Sequence edits in a nanobody designed against NIF3

The site on NGG1p interacting factor NIF3 poses a mixed chemical problem. Acidic side chains lie among aromatic rings, prolines and exposed loop backbone, so a binder has to cover nonpolar surface without stranding charged or polar groups. The binder here is a nanobody of 122 residues. All structures are computed, and every statement about binding is a prediction drawn from a modeled interface, with nothing measured.

Target sequence: MDLVKIVIYTPSDYANSIRSVLAEAGAGNIGNYDSCSFSSKGVGRFRPLDGSSPHTGNIHEITEVDEERIETICPRDKAPDIISKVKAAHPYEEPAIDVYPLLDL

Starting nanobody: QVQLQESGGGLVQPGGSLTLSCAASGYNFKKSAMGWFRQAPGKENEGVAAIISAPDITTYADSVKGRFTISRDNAKDTVYLRMNSLKPEDTAIYYCASGRMIRGRGIEWRYWGQGTQVTVSS

Computed backbone of the complex, before any changes:
Amino acid sequence: MDLVKIVIYTPSDYANSIRSVLAEAGAGNIGNYDSCSFSSKGVGRFRPLDGSSPHTGNIHEITEVDEERIETICPRDKAPDIISKVKAAHPYEEPAIDVYPLLDL
Amino acid sequence: QVQLQESGGGLVQPGGSLTLSCAASGYNFKKSAMGWFRQAPGKENEGVAAIISAPDITTYADSVKGRFTISRDNAKDTVYLRMNSLKPEDTAIYYCASGRMIRGRGIEWRYWGQGTQVTVSS
């Protein structure tokens, strides 16, 4: 079975909702357990006002957002549907979601 | 089709106030980042304020902090810029912009309004 790891970054206030969507969609089934995931707290950093000019005349302050990095695994063939459901629940239009193939060694 | 329409510009004396509005249509407003940018004659386009969807996170250029407030009304698909304590250097064409969060780390400003003139002079 081809497994993938899905990593999702979300504002902390939405992390419980995202974990629930993952579990309901069938992510995190490991042996006899369901709803398995790991989460770590962190800070997202970016400059929302940059990108208005091609040359760097202005350096805007960094905005920080309290986030969680949520990771779980699922079968590769289920990942597109799981990711679609996460995107629907996520507060951002283009959330940070990474998918990594897992080797069976 | 995405459309952004600014309103509320005009002539105001130094120290005065204006509120700009930007009505948006043709896309998923509540998940979009919204921003205000300005361009004074002979100057580069400058980011003024941005608001990110849920939770509402705002950021401001240093030159306007404490004087300007960005807000949004998702029921009306409208973003506002309340400008207080206006100075002559705030004179510019103000543009509303809509952007998407790129992987939760940055904003690609994709759609722009036509602009509204704000003039601060005695």

Numbering runs sequentially along each chain and follows no antibody scheme. Each step edits the best design so far, called the parent sequence, and is compared with it. All edits are in the binder.

If the binder is given T59V+R105Y in step 1, it is predicted to bind the target worse. In the parent sequence, T59 in CDR2 rests against target P48 and L49 and hydrogen-bonds to target T63, while R105 in CDR3 forms a salt bridge with target E67. Valine lacks the hydroxyl and tyrosine lacks the charge. The variant cannot be placed reliably, and neither edit can be blamed alone.

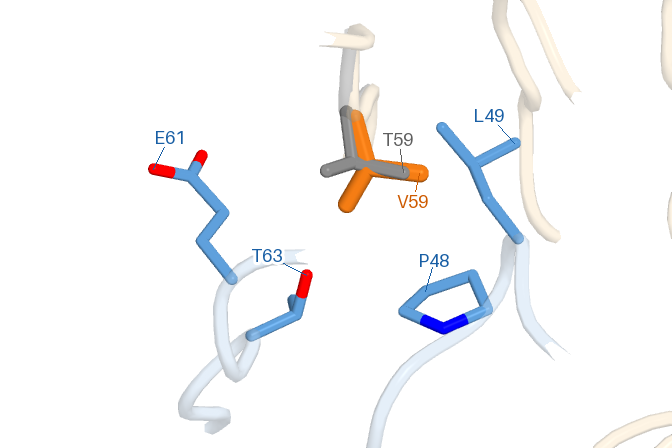
T59V near target P48, L49, E61 and T63, with the variant laid onto the earlier pose; in close-ups the old side chain is gray, the new one orange and target residues blue. Only one of the repeated predictions is pictured each time, with dashes for its possible hydrogen bonds; the discussion ignores those that don't recur across predictions.

Step 2 is M101I: predicted binding deteriorates. M101 in CDR3 lies against the rings of target F46 and Y92. Isoleucine is also nonpolar but is shorter and branches near the backbone, so it may not reach both. No dependable model of the complex is available to confirm this, and the starting sequence remains the parent.

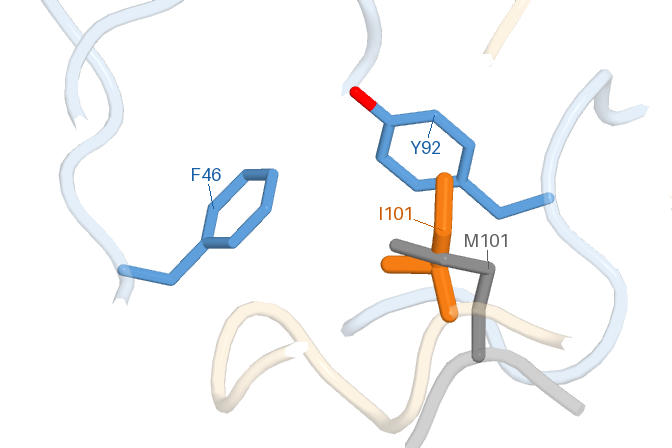
M101I with target F46 and Y92.

The predicted outcome for P55I+I57L, step 3, is a gain. In CDR2, P55 only grazes target Y14, whereas I55 nestles against target P11, V65 and Y92. Position 57 trades its contact with target V65 for one with T63. Binder A54 gains a backbone hydrogen bond to target Y14, and binder I102 meets target E94, while the hydrogen bonds from binder S53 to target P91 and binder T59 to target T63 disappear. Better nonpolar coverage plausibly outweighs these losses, though neither edit is isolated. Both enter the parent sequence.

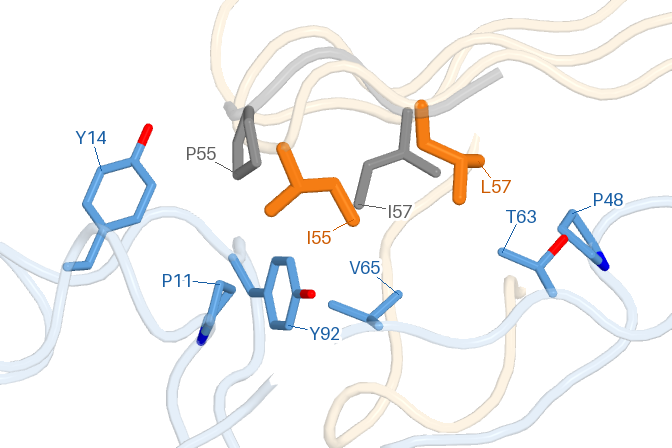
P55I+I57L with target P11, Y14, P48, T63, V65 and Y92.

At step 4, R100N+I107Y appears to compromise modeled binding severely. Binder R100 lies along target E93 and pairs with E94, and binder I107 contacts target F46 and P48. Asparagine cannot form a salt bridge, and tyrosine may crowd the nonpolar patch. Either CDR3 edit could be responsible, and the variant has no trustworthy placement.

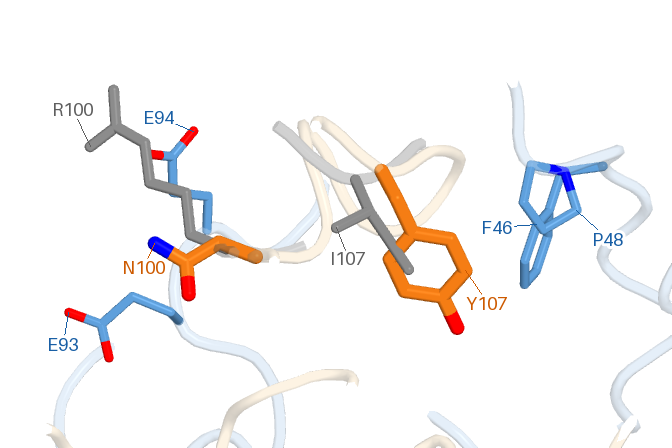
I107Y+R100N with target F46, P48, E93 and E94.

Given R105Y alone in step 5, the binder is expected to bind much worse, and its position on the target becomes uncertain. A neutral ring cannot replace the arginine's salt bridge to target E67, which suggests that this charge pair matters. The same edit could account for the loss in step 1.

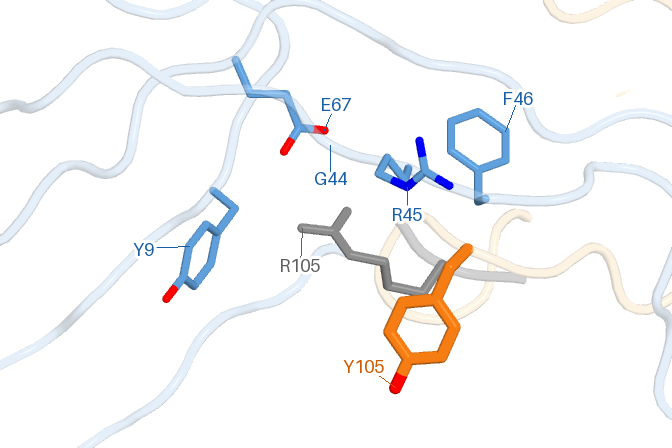
R105Y with target Y9, G44, R45, F46 and E67.

Step 6 is I52S+W109F: predicted binding deteriorates sharply. Binder I52 in CDR2 touches target F46, and binder W109 in CDR3 hydrogen-bonds to the backbone of target P48. Serine offers little nonpolar surface, and phenylalanine lacks the indole NH donor. The models settle on no bound arrangement, and the two effects cannot be separated.

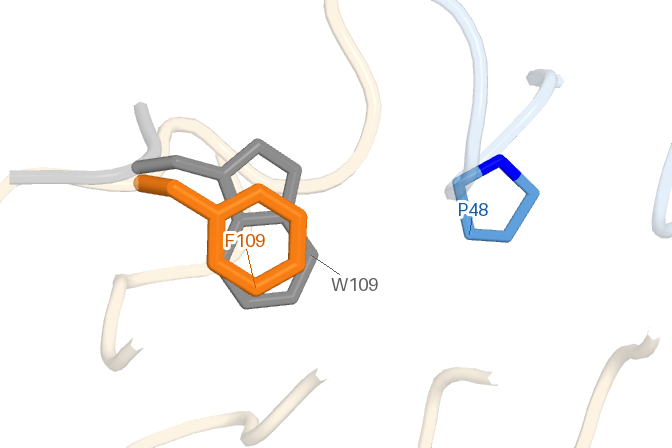
W109F near target P48, with the variant laid onto the earlier pose.

For Y27E+G104L, step 7, the predicted outcome is a large loss. Y27 in CDR1 hydrogen-bonds to target E93, so glutamate would put like charges together. G104 in CDR3 skims target F46, E67 and Y92, where leucine may not fit. Both explanations are inferences from the parent sequence, since the variant yields no reliable complex.

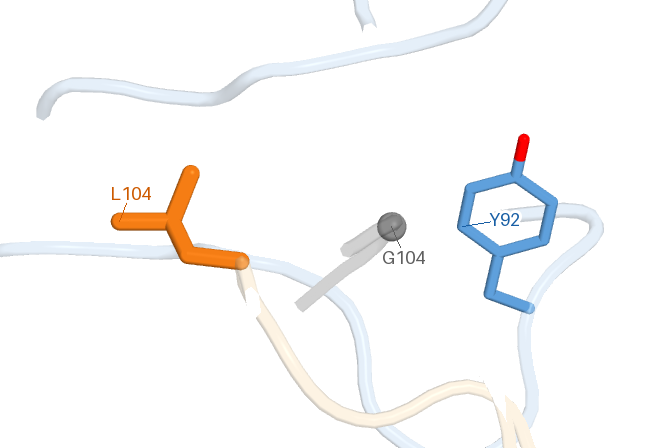
G104L near target Y92, with the variant laid onto the earlier pose.

At step 8, T59W+M101R appears to weaken modeled binding greatly. A bulky indole replaces the small threonine beside target P48 and L49. A charged side chain replaces the methionine that covers target F46 and Y92 and whose backbone hydrogen-bonds to that of target E94. Crowding or a buried charge could explain the result, but the variant's placement is too uncertain to tell.

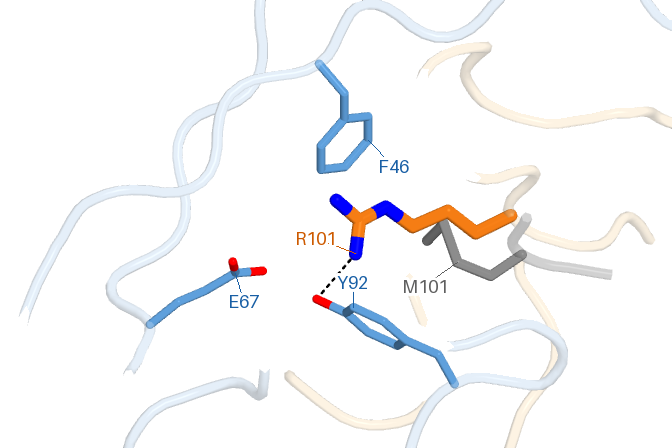
M101R with target F46, E67 and Y92.

If the binder is given M101I in step 9, now alongside I55 and L57, it is predicted to bind worse. I101 keeps the contact with target Y92 but loses target F46 and the backbone bond to target E94. Binder K31 reaches target Y92, but binder I55 leaves that ring, and binder W109 loses its bond to target P48. The edit seems to disturb contacts well beyond its own position.

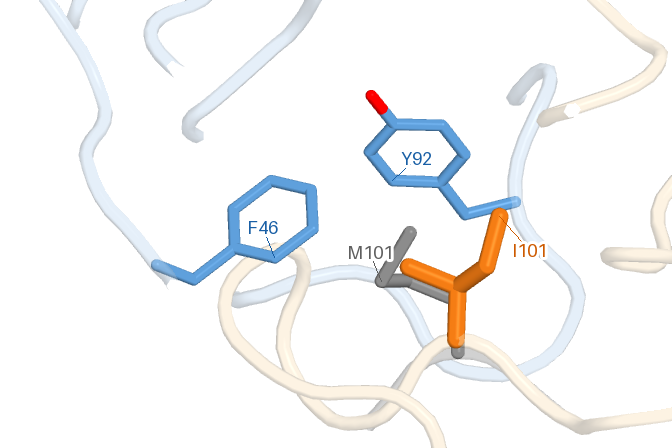
M101I with target F46 and Y92.

Step 10 is W109G: predicted binding falls steeply, with no credible bound structure. Glycine removes the whole indole, including its hydrogen bond to the backbone of target P48, and may also loosen CDR3. This single edit supports a need for tryptophan, without distinguishing its donor from its bulk.

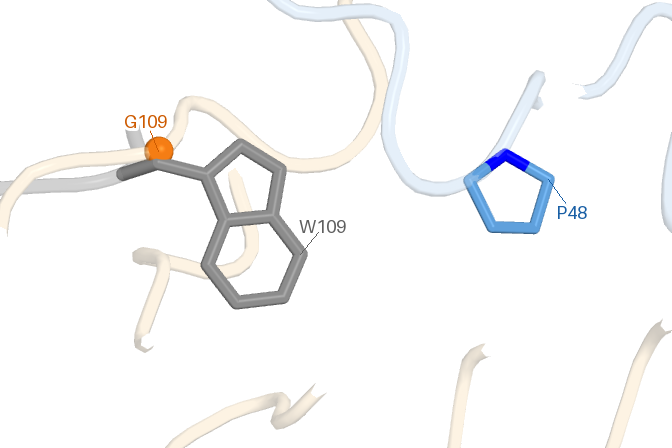
W109G with target P48.

The predicted outcome for T59V+M101I, step 11, is a gain. V59 contacts target L49 and T63, where T59 contacts P48 and L49. The threonine's hydrogen bond has been absent since step 3, so a methyl in place of its hydroxyl may suit the surroundings better. I101 again gives up target F46 and keeps Y92, but here it retains the backbone bond to target E94. Since M101I alone is predicted to hurt this same parent, T59V makes the difference in the presence of I101, although it is never tested alone. Both edits join the parent sequence.

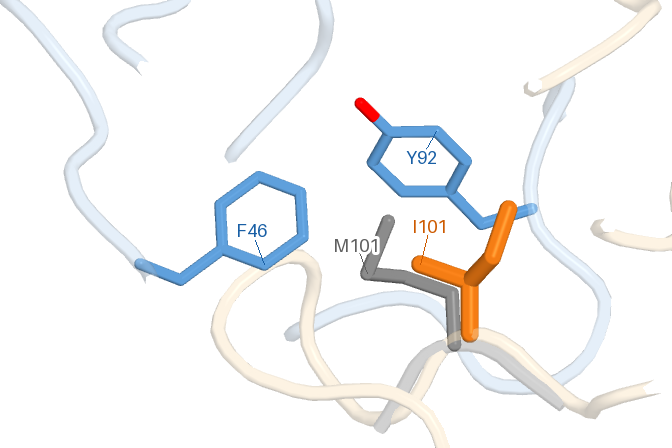
M101I with target F46 and Y92.

In step 12, S32N appears neutral for predicted binding. S32 in CDR1 has no persistent contact with the target, and the longer asparagine only brushes target E93. Little seems to be at stake in this exchange, and serine stays.

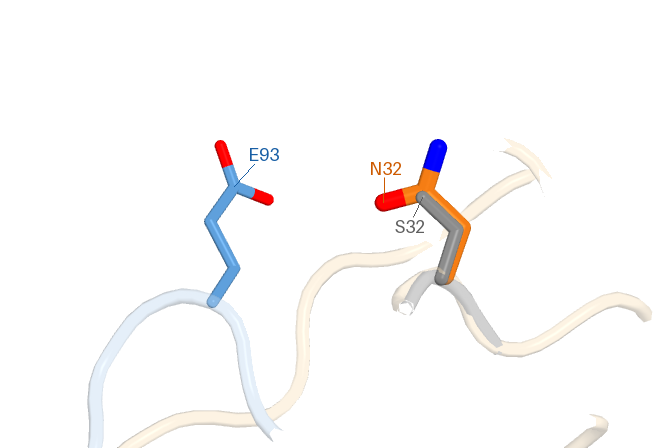
S32N with target E93.

Given R100K in step 13, the binder is expected to bind the target better. Lysine, like arginine, lies against target E93 and E94 and forms a salt bridge with E94. The one new contact is between binder K31 and target Y92, so the contacts do not clearly explain the gain. R100K is carried forward.

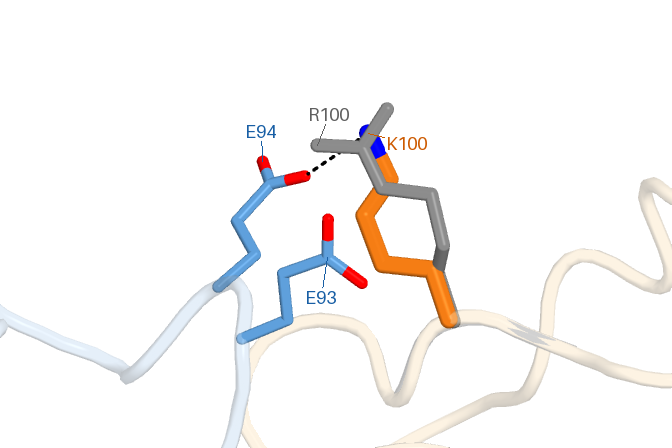
R100K with target E93 and E94.

Step 14 is A54D+L57P: predicted binding deteriorates markedly. Binder A54 makes a backbone hydrogen bond to target Y14, and binder L57 rests on target T63. Aspartate brings charge next to a largely nonpolar patch, while proline removes a backbone NH and constrains CDR2. Either might displace the loop, and no dependable complex emerges.

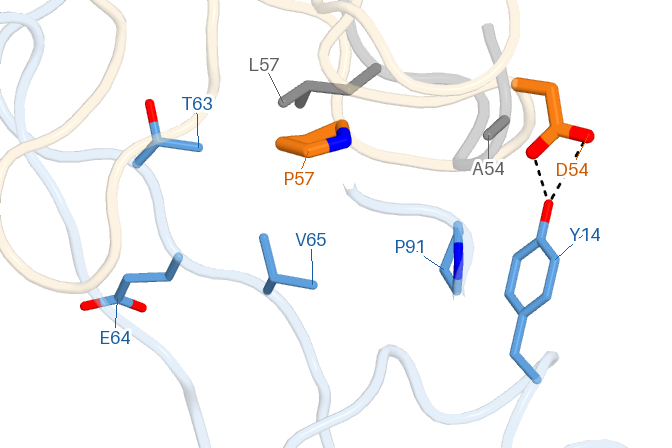
L57P+A54D with target Y14, T63, E64, V65 and P91.

For I102R+G104S, step 15, the predicted outcome is a large loss. R102 turns a packing contact with target E94 into a salt bridge, and S104 loses the glycine's light contacts. Binder Y27, I52 and R103 gain contacts with target E93, F46 and Y9, respectively. However, binder R103 loses its backbone bond to target E94, and binder R105 loses its salt bridge to target E67. CDR3 apparently shifts, through either edit or both, at a cost that the new charge pair does not repay.

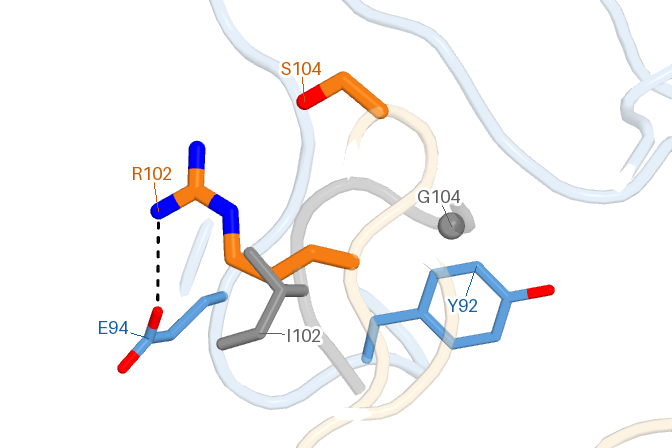
I102R+G104S with target Y92 and E94.

At step 16, K31Y+R105H appears to compromise modeled binding heavily. K31 in CDR1 hydrogen-bonds to the backbone of target K87, A88 and H90 at the end of a helix and lies against target P91, Y92 and E93. Y31 merely grazes P91. H105, shorter than arginine and mostly uncharged, sits loosely near target Y9, G44, R45, F46 and E67 with no salt bridge. Binder R110 newly pairs with target E94, but this evidently does not compensate. Both edits remove polar anchors, and their shares of the loss are unknown.

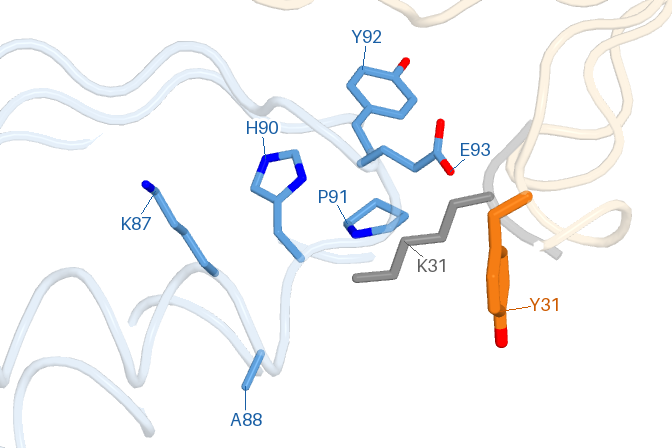
K31Y with target K87, A88, H90, P91, Y92 and E93.

The best design overall is the product of step 13, carrying P55I+I57L+T59V+R100K+M101I. It is predicted to bind far better than the starting sequence, with moderate confidence in the modeled interface.

Final nanobody: QVQLQESGGGLVQPGGSLTLSCAASGYNFKKSAMGWFRQAPGKENEGVAAIISAIDLTVYADSVKGRFTISRDNAKDTVYLRMNSLKPEDTAIYYCASGKIIRGRGIEWRYWGQGTQVTVSS

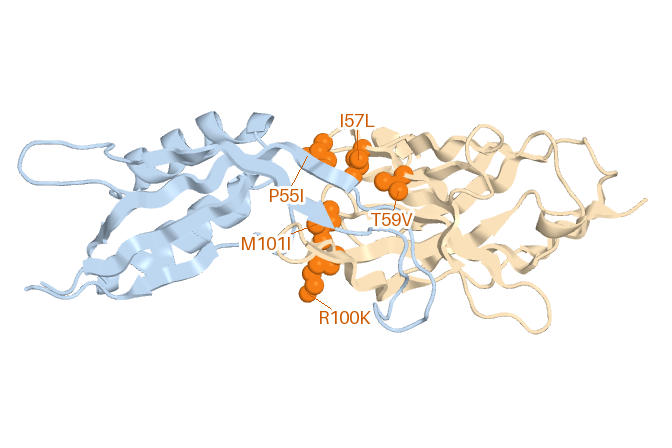
The whole final complex, with the target pale blue, the binder pale orange and side chains that differ from the start as orange spheres.

Against this target, the predictions favor positive side chains facing the acids: binder K100 at target E94, R103 at D98, R105 at E67 and R110 at E93, with framework K65 at E61. Of these, only positions 100 and 105 are tested by single edits. The predictions also favor aliphatic side chains in CDR2, with I55 on target P11, V65 and Y92, L57 on T63, and V59 on P48 and L49. Binder I101 covers target Y92 but is favored only together with V59, and binder I107 covers target F46 and P48. The target's exposed backbone is met by binder K31 at the helix end, W109 at P48, and the main chain of I101 and R103 at E94.

The predictions disfavor replacing R105 with tyrosine, stripping away the W109 side chain, and trading the existing CDR3 bonds for a new salt bridge. With less certainty, because the edits come in pairs, they also argue against losing the charge at binder position 31 or 100, adding acids at 27 or 54, and putting tryptophan at 59, proline at 57, arginine at 101 or a side chain at 104.